A lysine, long and positively charged, sits just where a loop runs into a beta strand at this site on the beta/gamma crystallin 'Greek key' domain-containing protein of Lepeophtheirus salmonis. A 68-residue minibinder meets that strand and the nearby loops with its first helix, an acidic loop and a short strand of its own. All the structures and binding effects described here come from computation rather than experiment.

Target sequence: MKKKSYTTIPSIDKMKVLLSLTLLFGISLGALDKGNNLNIKLYSETNLRGISKDIYSYEEDMQLIGFNNKAKSAIVNGIWLLYEETNFNRGKYNKMVSYTWGKNNKINNLGGINGKVSSIRYSGVEDLNANTLNFYEGPGFMGIEQYVYKDAPKLKYDNFGKSIIISGCKPWTLYEKANFAGKRICVYPASLTSPCKPGFFETPTAFGNFGNVVSSARLGCFSKSSFVAKPFIEGESKSIHLFDN

Starting binder: LPTVDDLSDAQRTQLAVYLLVFRRNLKLSGRAGTAAAEEEEAAAVQEFIEDLLKADVDDDDTDVVIQD

A model of the two together, with the target as the first chain:
């Protein structure tokens, strides 16, 4: 077989592509800590004014910490989810969730959820470059949470998740069946190069109608079907109301 | 080192997604699209991305969805 050794410089440099591939691969950690600087400081007035409360954990009922329906501004470290109802809107219809992310991210006005926050939690870990995959029972990051930091050939809850949050710079492959089998899709965060930007998938339609389908997940992309999170600029906050469960 | 021709269809799709997301995010930062030389480079990158995504057109399960 005659081997063609002649090469012209193509319009796109294949060496640049190879270099881009090596730069995009990160190092995966075996175990993952939450981190010491994963927190949100809530303020009772806009523009970081009024009384304040530091929060480091999931608070399923803000009344238990004396801050129910008070928050109007915040300083955010990590990925945080602010819910109109207690218990992370679980079992509730047409309720708001507001979500945001960053490092020392100052939000002068929580917008539509001002004065309505009744529960709050974080997603992922302090290090926004760490690869995490976070499933939620309902749309709008509602209810029970299931998360993984590495390949999961059998998720604790199978056929689970109507919304997803991804941290880090790498995609995940979501599989219909355990052991990386069946139909599959890839989900990507909002940025694939450092600094990483998280991906928010609020409903099943945002990730290929894979709501309550997923039984295993693997870091990396092993499918021709790919769903990329919308851009979400650090320093902003988004709020949504969901009508469906 | 492996070349583009050694990549599977899924790997080619992933590379295309990486380039499209990088380009989207560059535009959002306000650092893209300023000079004629940059326009020529952008067209070359677009052509490369289109070649990566040239999969079997009869494969209806191949979707790349990137939202702005």
């Amino acid at each position: 077989m005659k081997k063609k050794s002649y090469t012209t410089i193509p319009s796109i440099d294949k060496m640049k592509v190879l270099l881009s591939l090596t730069l995009l691969f990160g190092i995966s950690l075996g175990a993952l800590d939450k981190g010491n600087n994963l927190n949100i400081k809530l303020y009772s007035e806009t523009n970081l004014r009024g009384i304040s409360k530091d929060i480091y954990s999931y608070e399923e009922d803000m009344q238990l910490i004396g801050f129910n329906n008070k928050a109007k501004s915040a300083i955010v470290n990590g990925i945080w989810l602010l819910y109109e109802e207690t218990n992370f809107n679980r079992g509730k219809y047409n309720k708001m969730v507001s979500y945001t992310w960053g490092k020392n991210n100052k939000i002068n006005n929580l917008g539509g959820i001002n004065g309505k926050v009744s529960s709050i939690r974080y997603s992922g870990v302090e290090d926004l470059n760490a690869n995490t995959l976070n499933f939620y029972e309902g749309p709008g990051f509602m209810g029970i949470e299931q998360y993984v930091y590495k390949d999961a050939p059998k998720l604790k809850y199978d056929n689970f998740g109507k919304s997803i949050i991804i941290s880090g710079c790498k995609p995940w492959t979501l599989y219909e069946k355990a052991n990386f089998a069946g139909k599959r899709i890839c989900v990507y965060p909002a940025s694939l190069t450092s600094p990483c930007k998280p991906g928010f998938f609020e409903t099943p339609t945002a990730f290929g109608n894979f709501g309550n389908v997923v039984s295993s997940a693997r870091l990396g992309c092993f499918s021709k079907s790919s769903f990329v999170a919308k851009p979400f600029i650090e320093g902003e906050s988004k709020s949504i109301h969901l009508f469906d469960n | 080192l492996p070349t583009v021709d050694d990549l599977s269809d899924a790997q080619r799709t992933q590379l295309a997604v990486y380039l499209l997301v990088f380009r989207r995010n560059l535009k959002l930062s306000g650092r893209a699209g300023t000079a004629a030389a940059e326009e020529e480079e952008a067209a070359a990158v677009q052509e490369f991305i289109e070649d990566l995504l040239k999969a079997d057109v009869d494969d209806d399960d191949t979707d790349v969805v990137i939202q702005d």

Each mutant is made from the best design so far and compared with it, and substitutions are always in the binder.

The first mutant is Val65Ile, in the binder's strand. Val65 makes backbone hydrogen bonds with target Ser226 and Val228, and its side chain rests on target Phe227. Affinity is expected to stay about the same, so valine is kept. Isoleucine makes the same contacts, probably because it too is hydrophobic and beta-branched, a shape that suits strands.

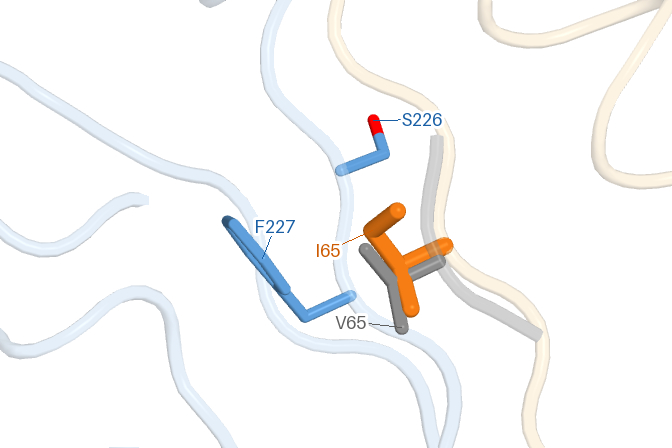
Val65Ile beside target Ser226 and Phe227, with the old side chain in gray, the new one in orange and target residues in blue. Throughout, dashed lines are the polar contacts of just the one model drawn; some don't hold up in repeat predictions, and the text doesn't count them.

Asp68Thr changes the binder's last residue, which only grazes target Pro231. No real change in affinity is predicted, and the aspartate stays. The binder shifts its position, but threonine still just brushes Pro231, so this terminal side chain seems to contribute little.

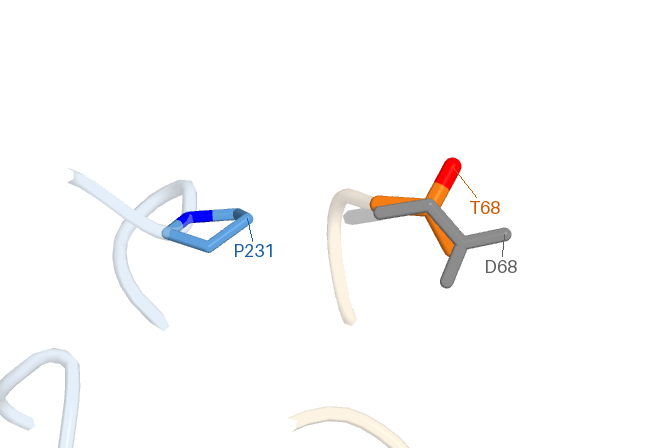
Asp68Thr shown with target Pro231.

Val65Glu puts a charge where valine lies against target Phe227 and pairs with the target's strand. This is expected to reduce affinity and is set aside. The mutant has no reliable bound structure from which to read contacts. A reasonable inference is that a carboxylate makes a poor partner for the aromatic ring, and glutamate also favors strands less than valine does.

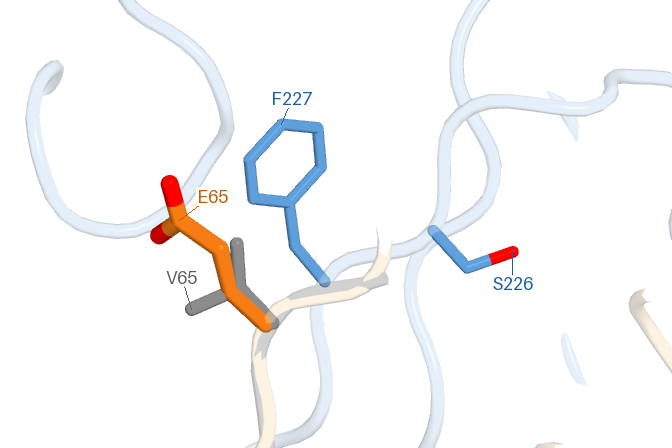
Val65Glu next to target Ser226 and Phe227.

Pro2Val alters the binder's N-terminal loop, where proline has no consistent contact with the target. Predicted affinity is essentially unchanged, so proline remains. Valine finds no lasting partner either. Elsewhere, the salt bridge from binder Asp59 to target Lys224 disappears, apparently at little cost.

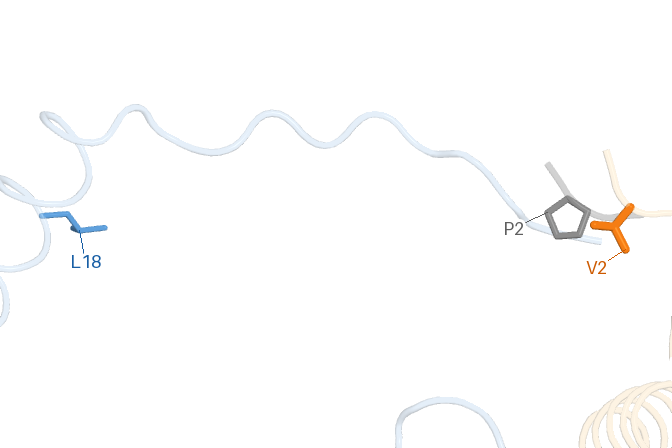
Pro2Val shown with target Leu18.

In the acidic loop, Thr62Gln replaces a threonine that leans on target Lys224. The expected effect on affinity is negligible, and the substitution is not kept. Glutamine leans on the same lysine, which suggests that either neutral polar side chain can supply this contact.

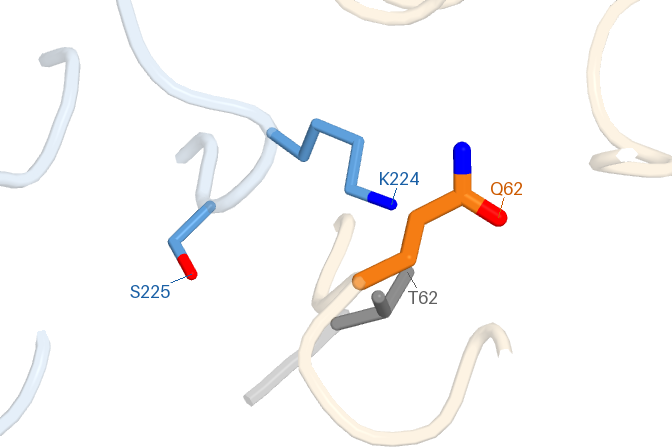
Thr62Gln alongside target Lys224 and Ser225.

Val65Leu returns to the strand valine that covers target Phe227. Affinity is predicted to hold steady, and valine again stays. Leucine preserves the contact with the ring and the backbone bonds to target Ser226 and Val228. Since valine, isoleucine and leucine all serve and glutamate does not, hydrophobic character seems to matter more here than beta-branching.

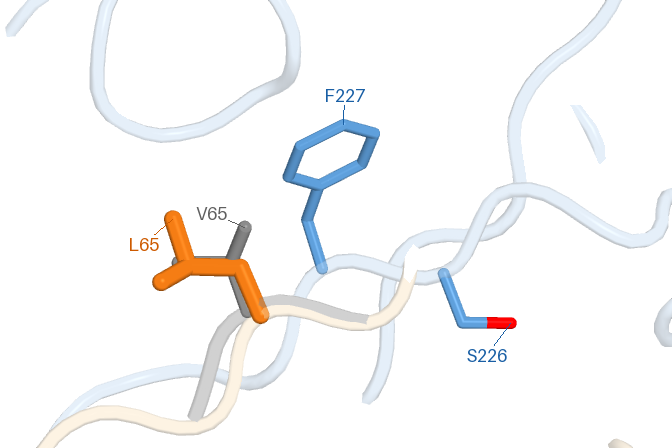
Val65Leu with target Ser226 and Phe227.

Asp9Ser removes a charge from the first helix, where Asp9 lies against target Lys224 and forms a salt bridge with it. This is expected to leave affinity much as it was, so the starting design still stands. Serine hardly reaches the lysine. Surface salt bridges often give little net benefit because water solvates the separate charges well, and that may be the case here.

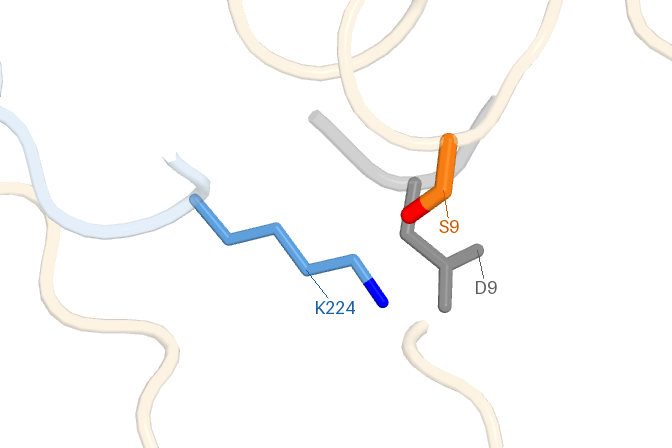
Asp9Ser near target Lys224.

One turn along the helix, Thr13Trp replaces a residue in only glancing contact with target Lys224 and Ser226. Reduced affinity is expected, and threonine is retained. No dependable complex emerges for the mutant. Light contact does not guarantee spare room, and the indole may be too large to fit between the helix and the target.

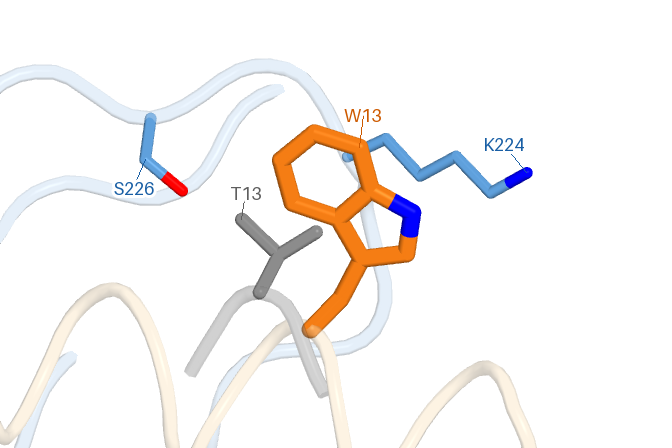
Thr13Trp beside target Lys224 and Ser226.

Asn25Ser shortens a side chain farther along the same helix, where asparagine hydrogen bonds to the backbone of target Ala190. It is expected to enhance affinity greatly, and this mutant becomes the best design so far. Serine bonds to the backbone of target Leu192 instead and nestles against target Ser191 and Thr193. The binder also resettles, bringing its Gln14 onto target Ser223, its Val21 onto target Tyr188 and its Phe22 onto target Leu192, while its Asp59 loses the salt bridge to target Lys224. The smaller residue probably lets the helix seat more snugly, so the benefit may come as much from these added contacts as from serine's own.

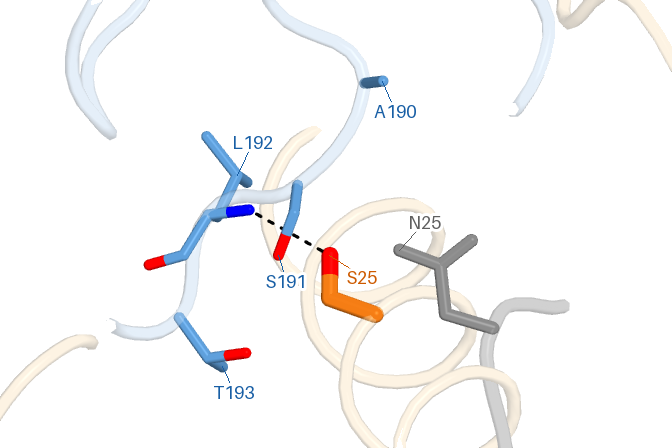
Asn25Ser with target Ala190, Ser191, Leu192 and Thr193.

With Ser25 carried forward, the next mutant is Arg24Ile. The arginine hydrogen bonds to the backbone of target Ala190 and Ala229 and lies along target Pro231. A large reduction in affinity is expected, so arginine stays. Isoleucine makes no persistent contact, and other interactions lapse too: binder Val17 with target Tyr188, binder Val57 with target Phe222, and a backbone hydrogen bond from binder Asp63 to target Ser225. Arginine likely anchors the helix by bridging two target loops, which a short nonpolar side chain cannot do.

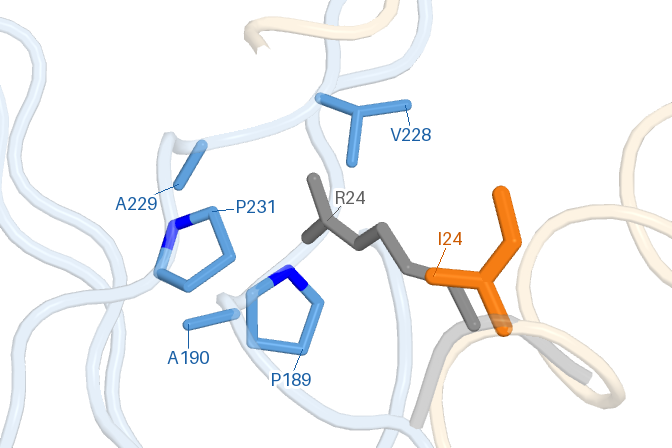
Arg24Ile amid target Pro189, Ala190, Val228, Ala229 and Pro231.

Phe22His swaps one ring for another where the helix presses on target Leu192 and Thr193. The swap is expected to reduce affinity sharply and is dropped. The mutant cannot be placed on the target with confidence, but the smaller, more polar imidazole is plausibly a poor cover for the leucine.

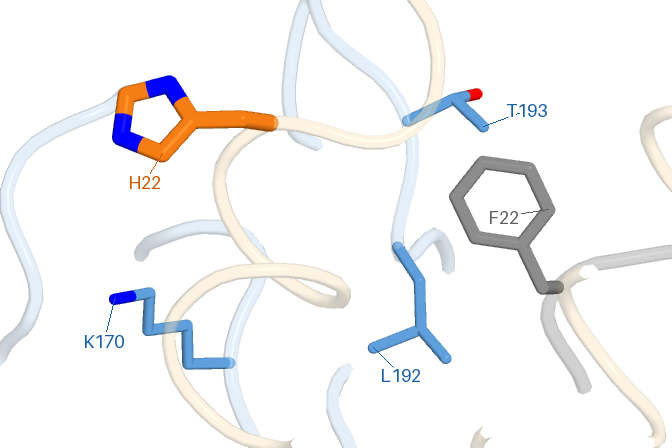
Phe22His, overlaid on the earlier design's pose, with target Lys170, Leu192 and Thr193.

Ala10Ser adds a hydroxyl to a helix residue that, in the best design so far, touches target Lys224. Predicted affinity falls steeply, and alanine is kept. Serine sits against target Phe222 and Ser223 as the binder moves. Binder Asp9 and Asp59 gain salt bridges to target Lys224, but the three contacts that binder Gln14, Val21 and Phe22 picked up with Asn25Ser are lost. Even one added oxygen seems enough to unseat the helix, and the salt bridges do not appear to compensate.

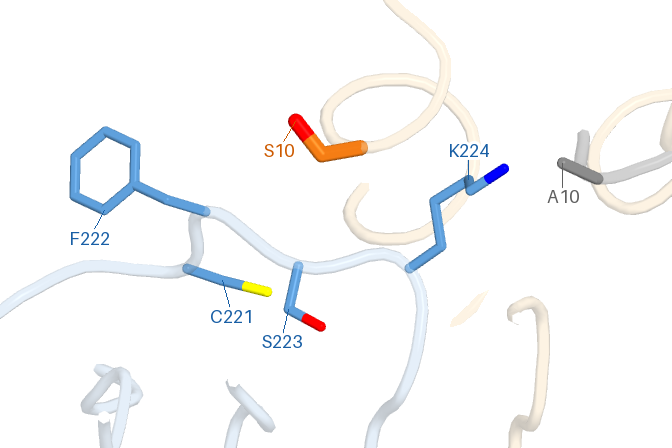
Ala10Ser, with the old binder overlaid on the new pose, near target Cys221, Phe222, Ser223 and Lys224.

Arg31Tyr lies in the loop after the first helix, where arginine hydrogen bonds to target Thr193. Affinity is expected to be much reduced, so Arg31 remains. There is no trustworthy bound arrangement to inspect. A rigid phenol may be unable to reach the threonine as the flexible arginine does, though one hydrogen bond hardly explains so large an effect.

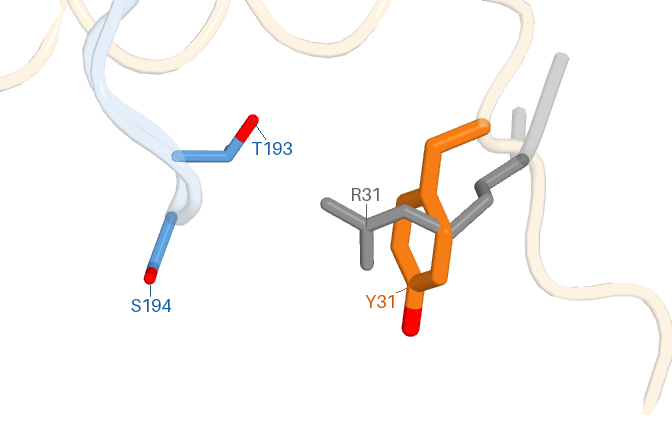
Arg31Tyr, superimposed on the earlier design's pose, with target Thr193 and Ser194.

Back in the binder's strand, Ile66Leu exchanges isomers at a position resting on target Val228. This is expected to reduce affinity, and isoleucine stays. Leucine still touches Val228, so the contacts alone do not account for the result. Isoleucine's shape or its stronger preference for strands may count for more here than at position 65.

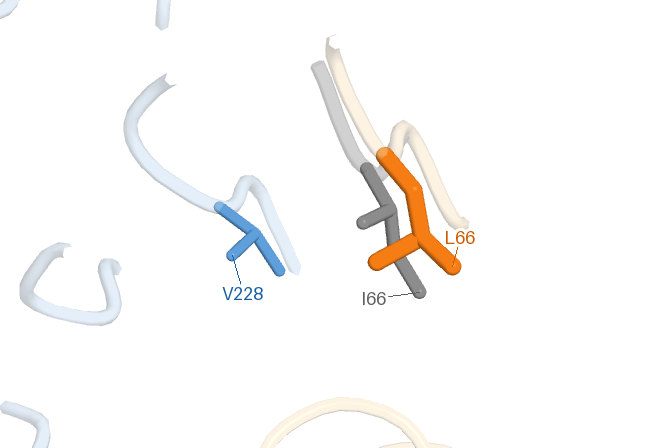
Ile66Leu next to target Val228.

Ala10Leu puts a larger hydrophobic group in place of the methyl that touches target Lys224. The prediction is for greatly reduced affinity, and the substitution is discarded. Leucine spreads over target Phe222, Ser223 and Lys224, and the shifted binder gains a salt bridge from Asp59 and a backbone bond from Asp63, both to that lysine. Yet the same three helix contacts vanish as with serine. Because a polar and a nonpolar replacement behave alike, size is the likely problem.

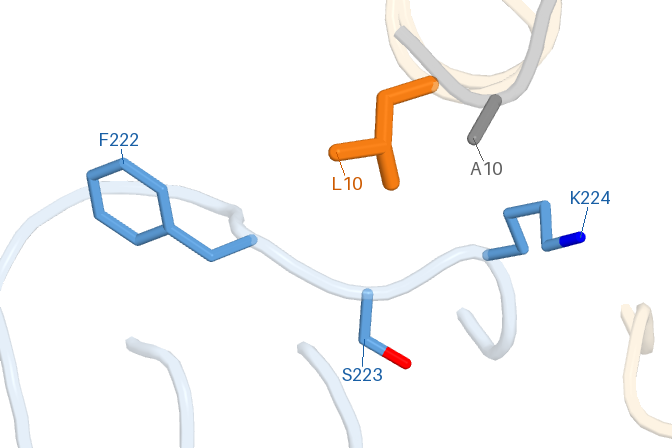
Ala10Leu alongside target Phe222, Ser223 and Lys224.

Gln14Val changes a helix residue that hydrogen bonds to the backbone of target Ser223 and lies against both it and target Lys224. A strong enhancement of affinity is expected, making this the best design so far. Valine gives up the hydrogen bond, keeps touching both residues and adds target Cys221, while the backbone of binder Asp56 gains a hydrogen bond to target Arg184. A compact nonpolar group probably fits this spot without the cost of stripping water from an amide.

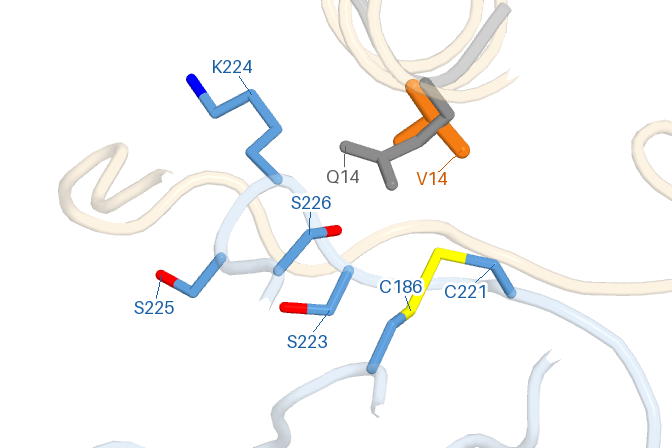
Gln14Val among target Cys186, Cys221, Ser223, Lys224, Ser225 and Ser226.

On the Gln14Val/Asn25Ser background, Val17Thr replaces a helix valine that only skims target Tyr188 and Ser226. Affinity is expected to be about equal, so valine is retained. Threonine settles against Tyr188 and binder Asp58 gains a salt bridge to target Arg184, but binder Asp63 loses its backbone bond to target Ser225. The two side chains have nearly the same shape, and these small changes may cancel.

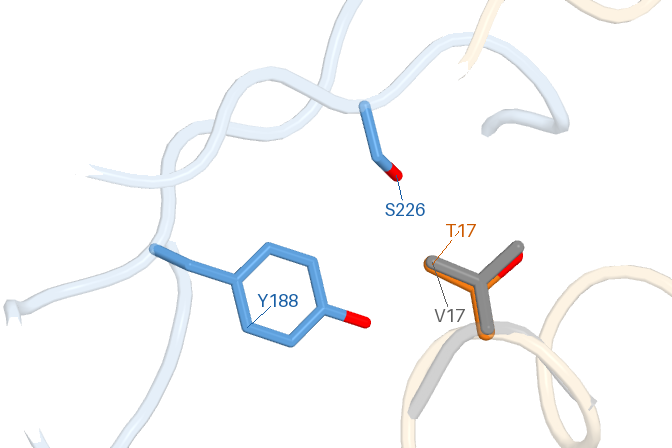
Val17Thr beside target Tyr188 and Ser226.

Tyr18Phe removes the hydroxyl from a helix tyrosine that rests on target Leu192. This is expected to reduce affinity severely, and tyrosine stays. The mutant's placement on the target is uncertain, and the leucine contact does not explain the loss, since phenylalanine keeps the ring. The hydroxyl may have a polar role, but no partner for it is established.

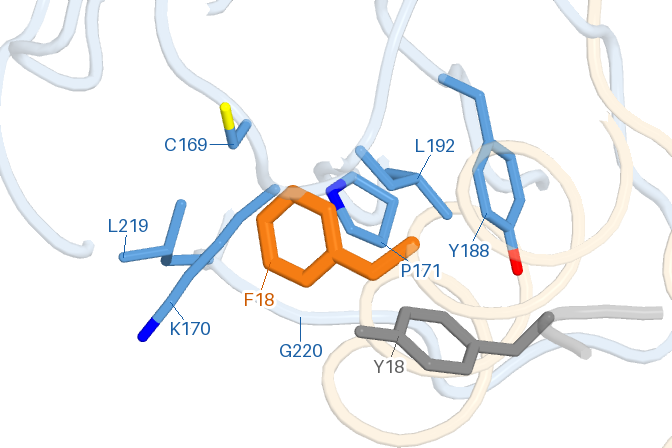
Tyr18Phe, overlaid on the earlier design's pose, with target residues including Lys170, Pro171, Tyr188 and Leu192.

The best design overall is Gln14Val/Asn25Ser, which has a confidently modelled interface and is expected to bind far more tightly than the starting design.

Final binder: LPTVDDLSDAQRTVLAVYLLVFRRSLKLSGRAGTAAAEEEEAAAVQEFIEDLLKADVDDDDTDVVIQD

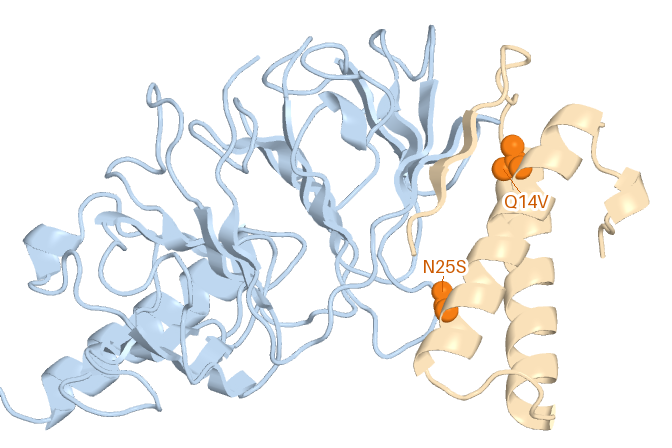
The whole final complex, with the target in pale blue, the binder in pale orange and the Gln14Val/Asn25Ser side chains as orange spheres.

For this target, the predictions favor a closely seated helix together with a strand paired to target Ser226 and Val228. The helix does best with compact residues at three points: alanine at 10, valine at 14 and serine at 25. Binder Tyr18, Val21 and Phe22 gather around target Leu192, with the tyrosine's hydroxyl intact, while binder Arg24 and Arg31 supply hydrogen bonds to the target's loops. In the strand, the preference is for an aliphatic residue at 65 over target Phe227 and isoleucine at 66 against target Val228. Binder positions 2, 9, 17, 62 and 68 tolerate the substitutions tried. The predictions argue against anything larger than alanine at 10, great bulk at 13, a polar ring at 22, a negative charge at 65 or the loss of either arginine, and against trading helix packing for salt bridges to target Lys224.